User: The surface in question belongs to a PilZ domain-containing protein from Spongiibacteraceae. It is a helical, mostly acidic face with a loop beside it and a few arginines among the acids. The starting binder is a nanobody, and both chains are numbered sequentially as shown.
Target: MMREYLRHPSNIPVDVEVIEEPGVCPAQACDVSVAGLCCQVETPVKPGCDIRFRVPSLSFDYTGLGRVVWCRRRGQQYQLGIEFCSGRDAYRARMVEQVCQIEAYRQQVAENEGRTLTGEEAAAEWIDRFAADFDKRFAMG
Starting nanobody: QVQLQESGGGLVQAGGSLRLSCAASGSVSSGFTLTWYRQAPGKQREWVATMTRSGKASYASSVEGRFTLSRDNAKNTVYLQMNSLKPEDTAVYYCNLIRNGNQYWGQGTQVTVSS
How does the nanobody sit on that face?

Reply: All of this, the structures as well as the outcomes, is calculated and not measured. In the model, the binder's second and third CDR loops do most of the work. In CDR2, Thr50 hydrogen-bonds to target Glu113 and rests on target Arg115, Arg53 forms a salt bridge with target Asp128, and Lys56 forms one with target Glu121. In CDR3, Ile98 lies against target Arg129 and Phe130, while Asn100 and Gly101 pair backbone to backbone with Arg129. Framework Trp47 covers Glu113 and Arg115.

User: Take K56L + I98L + R99K first. Lys56 has its salt bridge with Glu121, Ile98 its contacts with Arg129 and Phe130, and CDR3's Arg99 only grazes Arg129. What happens?

Reply: The variant is predicted to diminish binding by a large margin, so the starting nanobody remains the working design. The model no longer settles on a reliable placement, so no new contacts can be read. One possible factor is that leucine has no charge to offer Glu121, but the three changes can't be separated.

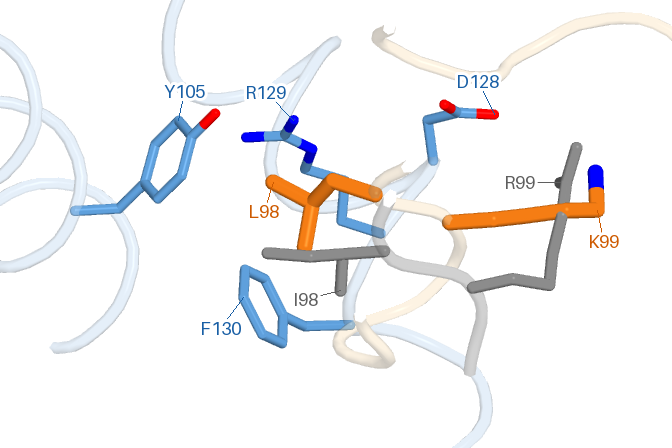
I98L and R99K laid onto the earlier pose, near target Tyr105, Asp128, Arg129 and Phe130, with old side chains gray, new ones orange and the target's blue. Throughout, dashed lines are the polar contacts of just the one model drawn; the text goes by what most predictions agree on, which may be fewer bonds.

User: What about T50Y + I98E? Thr50 bonds to Glu113 and touches Arg115, and Ile98 is the apolar contact at Arg129 and Phe130.

Reply: A large predicted loss, and the working design stands. Again the placement is too uncertain to give contacts. Glu98 puts a charge where an apolar side chain sat beside Phe130, which may hurt, though the much bulkier Tyr50 could be responsible too.

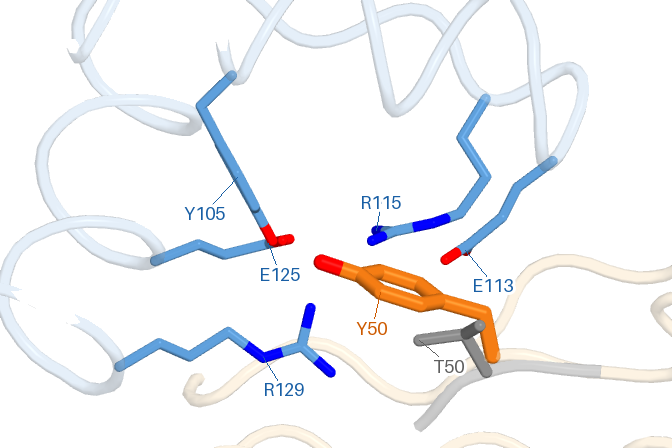
T50Y laid onto the earlier pose, near target Tyr105, Glu113, Arg115, Glu125 and Arg129.

User: Next is S58R + R99Q + N100D. Ser58, at the end of CDR2, lies near Arg115 with little contact. Arg99 grazes Arg129, and Asn100 pairs with Arg129 through its backbone.

Reply: Binding is again predicted to fall far below that of the working design, which is kept. No dependable interface emerges. Arg58 would bring a positive charge towards the positive Arg115, a plausible source of repulsion, but nothing here isolates it.

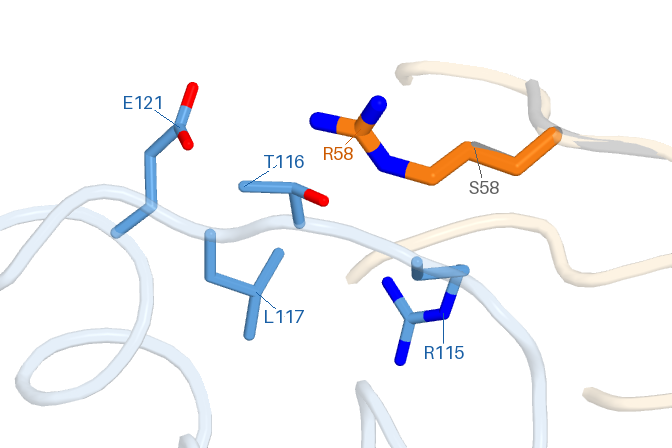
S58R laid onto the earlier pose, near target Arg115, Thr116, Leu117 and Glu121.

User: Now T52H + S54I, both in CDR2. Thr52 just reaches Glu125, and Ser54 has no steady contact with the target.

Reply: This pair is predicted to boost binding plainly, and it becomes the working design. His52 now hydrogen-bonds to Glu125 and to the backbone of Glu121, and lies against both residues. Ile54 nestles against Glu120, Glu121 and Ala124. The whole pose shifts: Arg53 gains a hydrogen bond to the backbone of Ala124, Tyr37 meets Glu113, and Trp47 moves from Glu113 to Gly114, while Thr50 leaves Arg115. The likely reason is that two larger side chains fill space that small ones left open, one adding polar contacts and the other apolar ones.

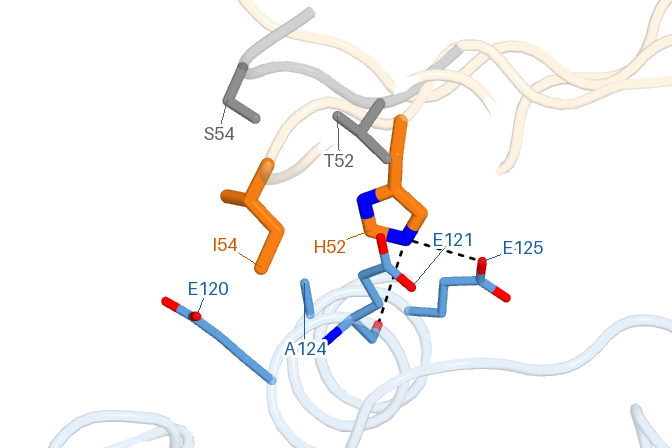
T52H and S54I in the new pose with the old binder overlaid, near target Glu120, Glu121, Ala124 and Glu125.

User: With His52 and Ile54 in place, consider R53K + G55A. Arg53 has its salt bridge with Asp128 plus the bond and contact at Ala124. Gly55, also in CDR2, brushes Glu121.

Reply: The predicted loss is large, and the working design is unchanged. Lys53 keeps the salt bridge with Asp128 but drops both interactions with Ala124. Ala55 makes no steady contact, and Trp47 regains Glu113. Positive charge alone therefore seems not to replace what arginine does here, although Ala55 may share the blame.

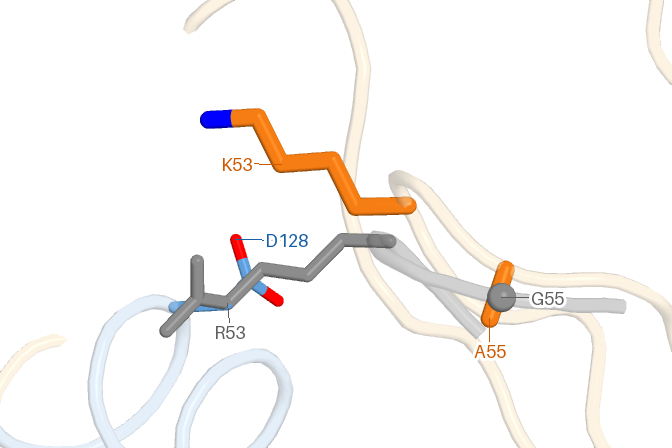
R53K and G55A with the old binder overlaid, near target Asp128.

User: How does I54S + I98F + N100P compare? Ile54 covers Glu120, Glu121 and Ala124. In the shifted pose Ile98 touches Arg129, and Asn100 pairs with Asp128 through its backbone.

Reply: Much worse, by prediction, so the working design carries on. The model offers no trustworthy contacts for the three new residues. Serine is smaller and more polar than isoleucine, so a weakened CDR2 contact is one likely contributor among three.

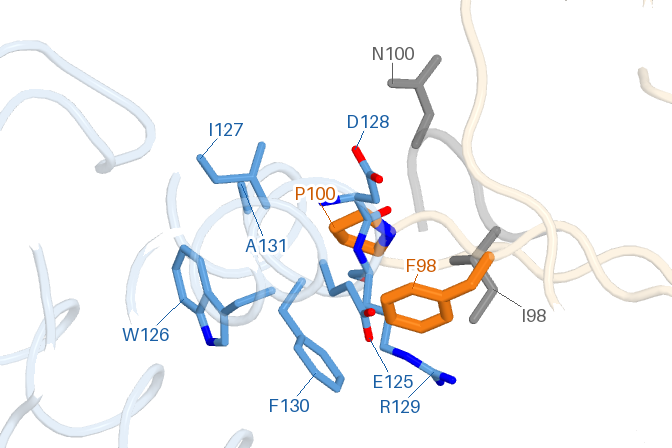
I98F and N100P laid onto the earlier pose, near target Glu125 to Ala131.

User: And H52Y + I54P + I98L? His52 bonds to Glu125 and the Glu121 backbone, Ile54 sits on Glu120, Glu121 and Ala124, and Ile98 touches Arg129.

Reply: The model expects a large drop in binding, and the working design stays. The position of the binder becomes unclear. Tyrosine is larger than histidine and may not fit the same space, but the swap at Ile54 or Ile98 could matter as much.

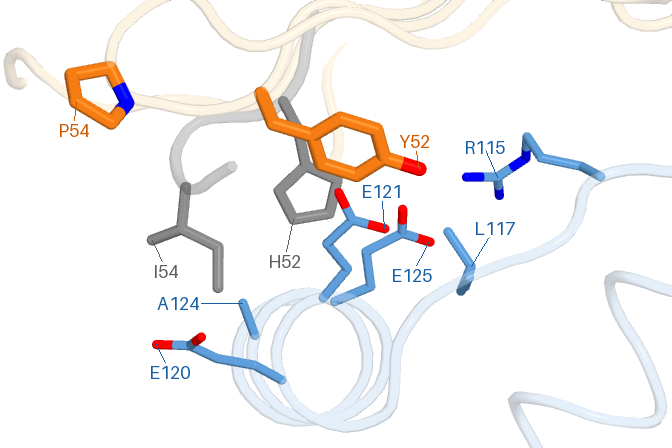
H52Y and I54P laid onto the earlier pose, near target Arg115, Leu117, Glu120, Glu121, Ala124 and Glu125.

User: Here is a variant across all three loops: T33S + G55V + R99F. Thr33, in CDR1, lightly touches Glu125 and Asp128, Gly55 brushes Glu121, and Arg99 brushes Asp128.

Reply: It is predicted to diminish binding greatly, so nothing is carried forward. No contacts can be assigned with confidence. Phe99 removes a positive charge near Asp128, which may count against it. The old contacts are slight, though, and they don't really explain so large an effect.

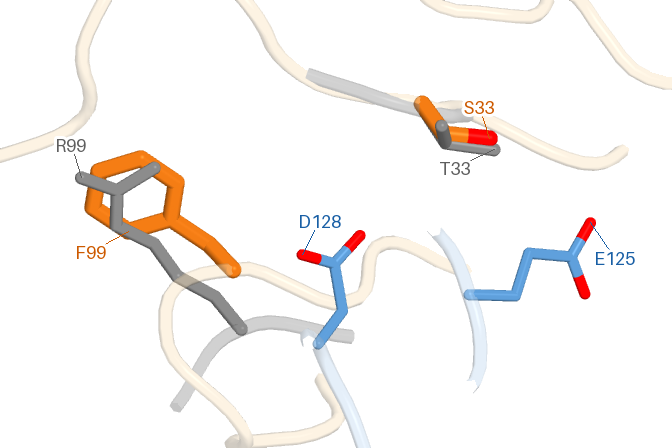
T33S and R99F laid onto the earlier pose, near target Glu125 and Asp128.

User: What do two tyrosines do, K56Y + R99Y? Since the pose shifted, Lys56 only skims Glu121, and Arg99 skims Asp128.

Reply: Another large predicted loss, which leaves the working design in place. The interface can't be resolved. Both changes remove a positive charge from beside an acidic target residue, and that may be part of the cause.

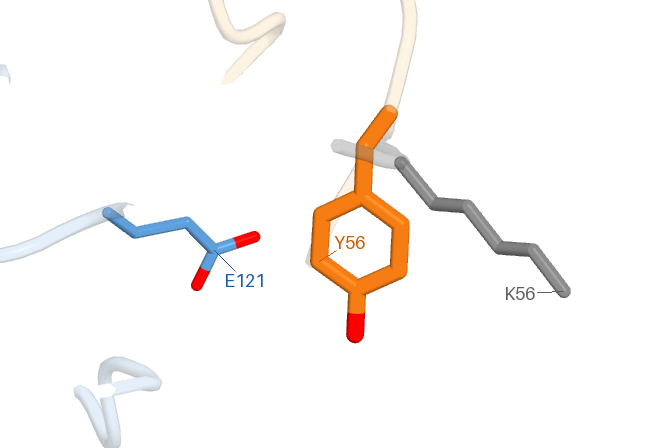
K56Y laid onto the earlier pose, near target Glu121.

User: T33G + I54S touches CDR1 and CDR2. Thr33 is in light contact with Glu125 and Asp128, and Ile54 lies on Glu120, Glu121 and Ala124.

Reply: Binding is predicted to fall sharply, and the working design holds. Neither new residue makes a steady contact. Thr50 gains a hydrogen bond to Arg115, but His52 loses its bond to Glu125 and Arg53 loses Ala124. The loss of Ile54's apolar bulk probably matters, although Gly33 changes at the same time.

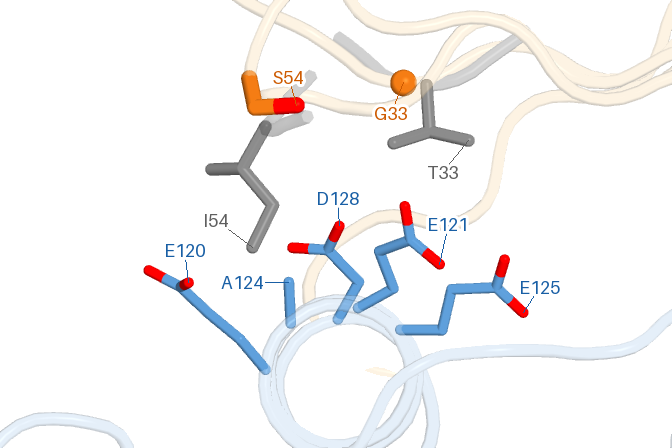
T33G and I54S, near target Glu120, Glu121, Ala124, Glu125 and Asp128.

User: Then G55T + G101Y + Q103D. Gly55 brushes Glu121, Gly101 pairs with Asp128 through its backbone, and Gln103, at the end of CDR3, is just in reach of Arg129.

Reply: A large loss is predicted, so the working design is retained. Yet the new residues all find partners: Thr55 hydrogen-bonds to Glu121, Tyr101 keeps its backbone pairing and reaches Ala132, and Asp103 forms a salt bridge with Arg129. Meanwhile Arg53 lets go of Ala124, and Asn100 loses its backbone bond with Asp128. Those losses may outweigh the gains, but the contacts don't settle it.

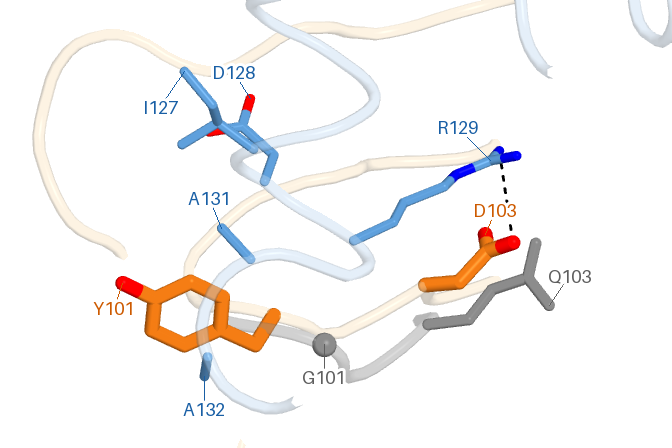
G101Y and Q103D, near target Ile127, Asp128, Arg129, Ala131 and Ala132.

User: What about K56T + I98A + Q103E? Lys56 skims Glu121, Ile98 touches Arg129, and Gln103 is just in reach of Arg129.

Reply: Here there is a clear predicted gain, and this variant becomes the working design. Thr56 hydrogen-bonds to Glu121, Ala98 touches both Asp128 and Arg129, and Glu103 forms a salt bridge with Arg129. Asn96 in CDR3 also picks up a hydrogen bond to Arg129, while Ile54 loses Ala124 but keeps both glutamates. Glu103's charge suits Arg129 and may help, but the three changes arrive together and none can be credited alone.

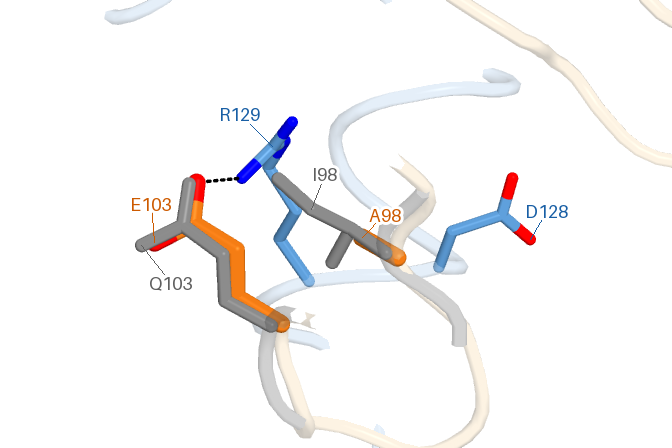
I98A and Q103E, near target Asp128 and Arg129.

User: From there, try I54S + E103Q. Ile54 rests on Glu120 and Glu121, and Glu103 holds its salt bridge with Arg129.

Reply: The prediction is a large loss, and the working design stays as it is. Ser54 has no steady contact, and Gln103 still touches Arg129 but without the salt bridge. His52 loses its hold on Glu125 and Trp47 leaves Gly114, despite new hydrogen bonds from Thr33 to Asp128 and from Tyr37 to Arg129. Losing Ile54's apolar contact is a likely contributor, as every variant with serine there fares badly so far.

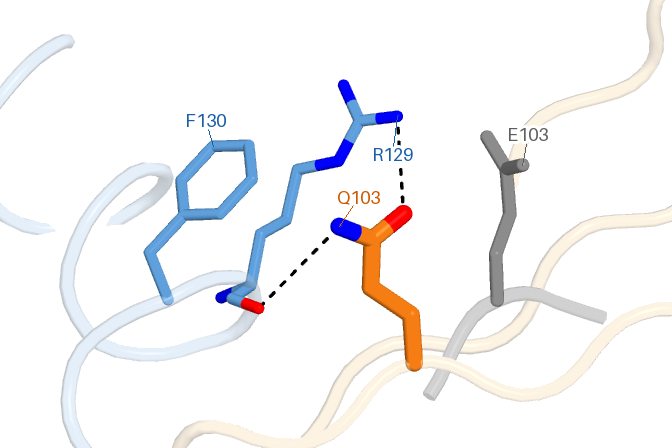
E103Q, near target Arg129 and Phe130.

User: Does N96S + N102D matter? Both are in CDR3. Asn96 hydrogen-bonds to Arg129, and Asn102 barely meets Asp128.

Reply: Predicted binding is about the same, so the working design is kept. Neither Ser96 nor Asp102 makes a steady contact. The bond from Asn96 therefore seems dispensable, unless Asp102 offers some hidden compensation.

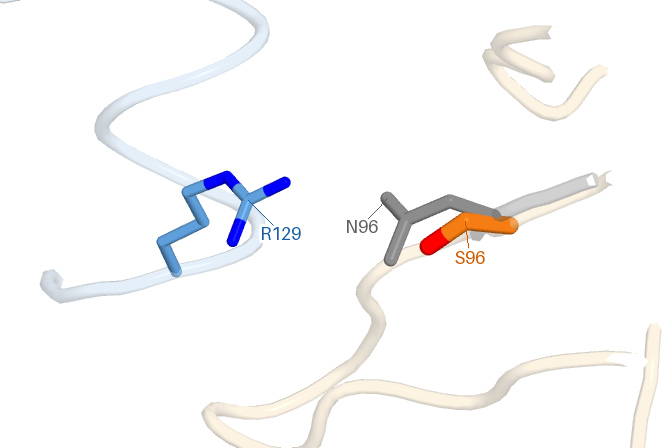
N96S, near target Arg129.

User: Now T56R + E103N. Thr56 hydrogen-bonds to Glu121, and Glu103 is in its salt bridge with Arg129.

Reply: No real change is predicted, and the working design is not replaced. Arg56 forms a salt bridge with Glu121 and a hydrogen bond to the backbone of Thr116, while Asn103 keeps only a hydrogen bond to Arg129. One charge pair appears as another goes, so the two effects may cancel out.

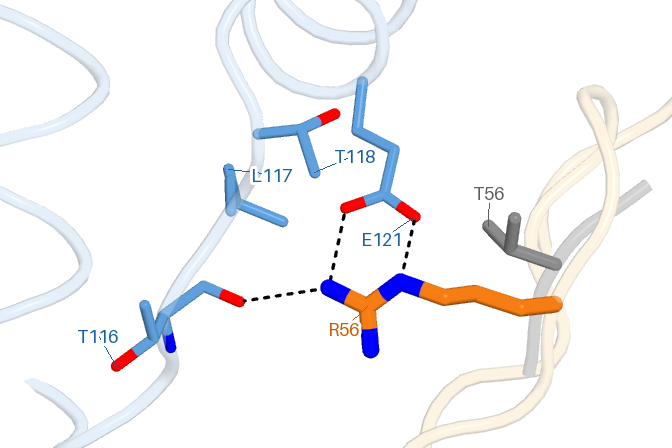
T56R, near target Thr116, Leu117, Thr118 and Glu121.

User: R53L + T56N + A98N is next. Arg53 holds Asp128 and Ala124, Thr56 bonds to Glu121, and Ala98 touches Asp128 and Arg129.

Reply: The variant is predicted to bind far more weakly, and the working design remains. The model gives no dependable placement. Leucine can't form arginine's salt bridge with Asp128, a likely part of the loss, but Asn56 and Asn98 aren't tested separately.

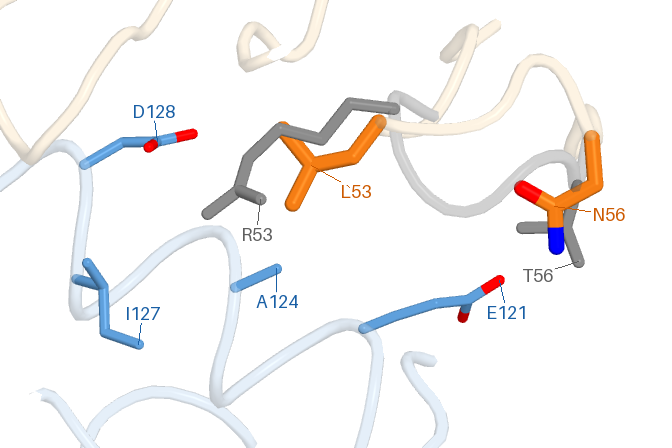
R53L and T56N laid onto the earlier pose, near target Glu121, Ala124, Ile127 and Asp128.

User: And the neighbours in R53K + I54D? Arg53 again holds Asp128 and Ala124, with Ile54 on Glu120 and Glu121.

Reply: A steep predicted loss, with the working design unchanged. Contacts for the new pair can't be read. Asp54 would place a negative charge beside two glutamates, so repulsion is a reasonable suspicion, with Lys53 a possible second cause.

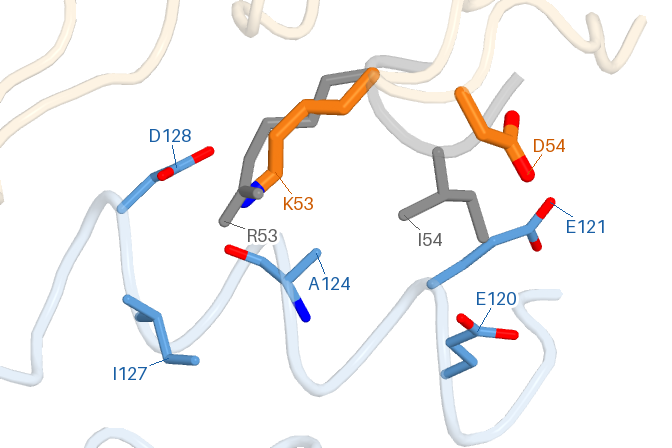
R53K and I54D laid onto the earlier pose, near target Glu120, Glu121, Ala124, Ile127 and Asp128.

User: What if T33S + H52T is made? Thr33 lightly touches Glu125 and Asp128, and His52 bonds to Glu125 and the Glu121 backbone.

Reply: It too is predicted to diminish binding by a large amount, so the working design stands. No reliable interface forms. Threonine is smaller than histidine and probably can't make the same set of contacts, though Ser33 may also play a part.

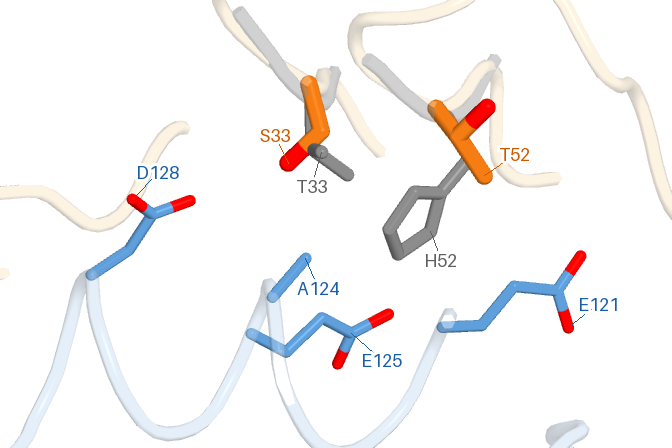
T33S and H52T laid onto the earlier pose, near target Glu121, Ala124, Glu125 and Asp128.

User: Which design comes out best overall, and what does this target want from a binder?

Reply: The best is the working design, which carries T52H + S54I + K56T + I98A + Q103E. It is predicted to bind far better than the start, with moderate confidence in its interface.
Final nanobody: QVQLQESGGGLVQAGGSLRLSCAASGSVSSGFTLTWYRQAPGKQREWVATMHRIGTASYASSVEGRFTLSRDNAKNTVYLQMNSLKPEDTAVYYCNLARNGNEYWGQGTQVTVSS

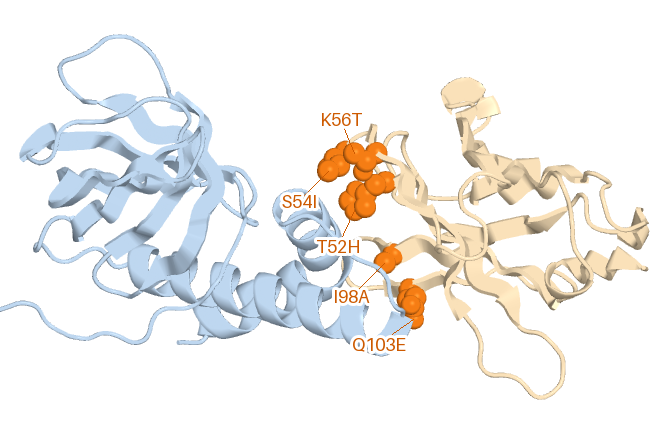
The whole final complex, with the target pale blue, the binder pale orange and the side chains that differ from the start as orange spheres.

User: Position by position, then?

Reply: The predictions favor a CDR2 that grips the acidic helix with mixed chemistry. Position 52 favors histidine, a polar ring that reaches Glu121 and Glu125; variants with tyrosine or threonine there do badly. Position 54 favors an apolar side chain with some bulk, and isoleucine is the one that works. Serine, proline and aspartate all appear in variants with large losses. Position 53 favors arginine, for Asp128 and Ala124 together, since neither lysine nor leucine appears in a successful variant. Position 56 is more forgiving: threonine and arginine both serve against Glu121.

In CDR3, a small alanine at 98 belongs to the best design, while leucine, phenylalanine, glutamate and asparagine appear only in losing variants. Position 103 favors a partner for Arg129. Glutamate supplies the charge, but asparagine is tolerated when Arg56 is present. The backbone pairing of Asn100 and Gly101 with Asp128 looks worth preserving, and Asn96 looks open to change.

The things to avoid are negative charge beside the glutamates, loss of the apolar contact at 54, and casual changes at Thr33, Gly55 or Arg99, which appear only in losing variants. Most of these changes were made in combination, so the lessons about single positions remain inferences, and whether any of these designs really binds is unknown.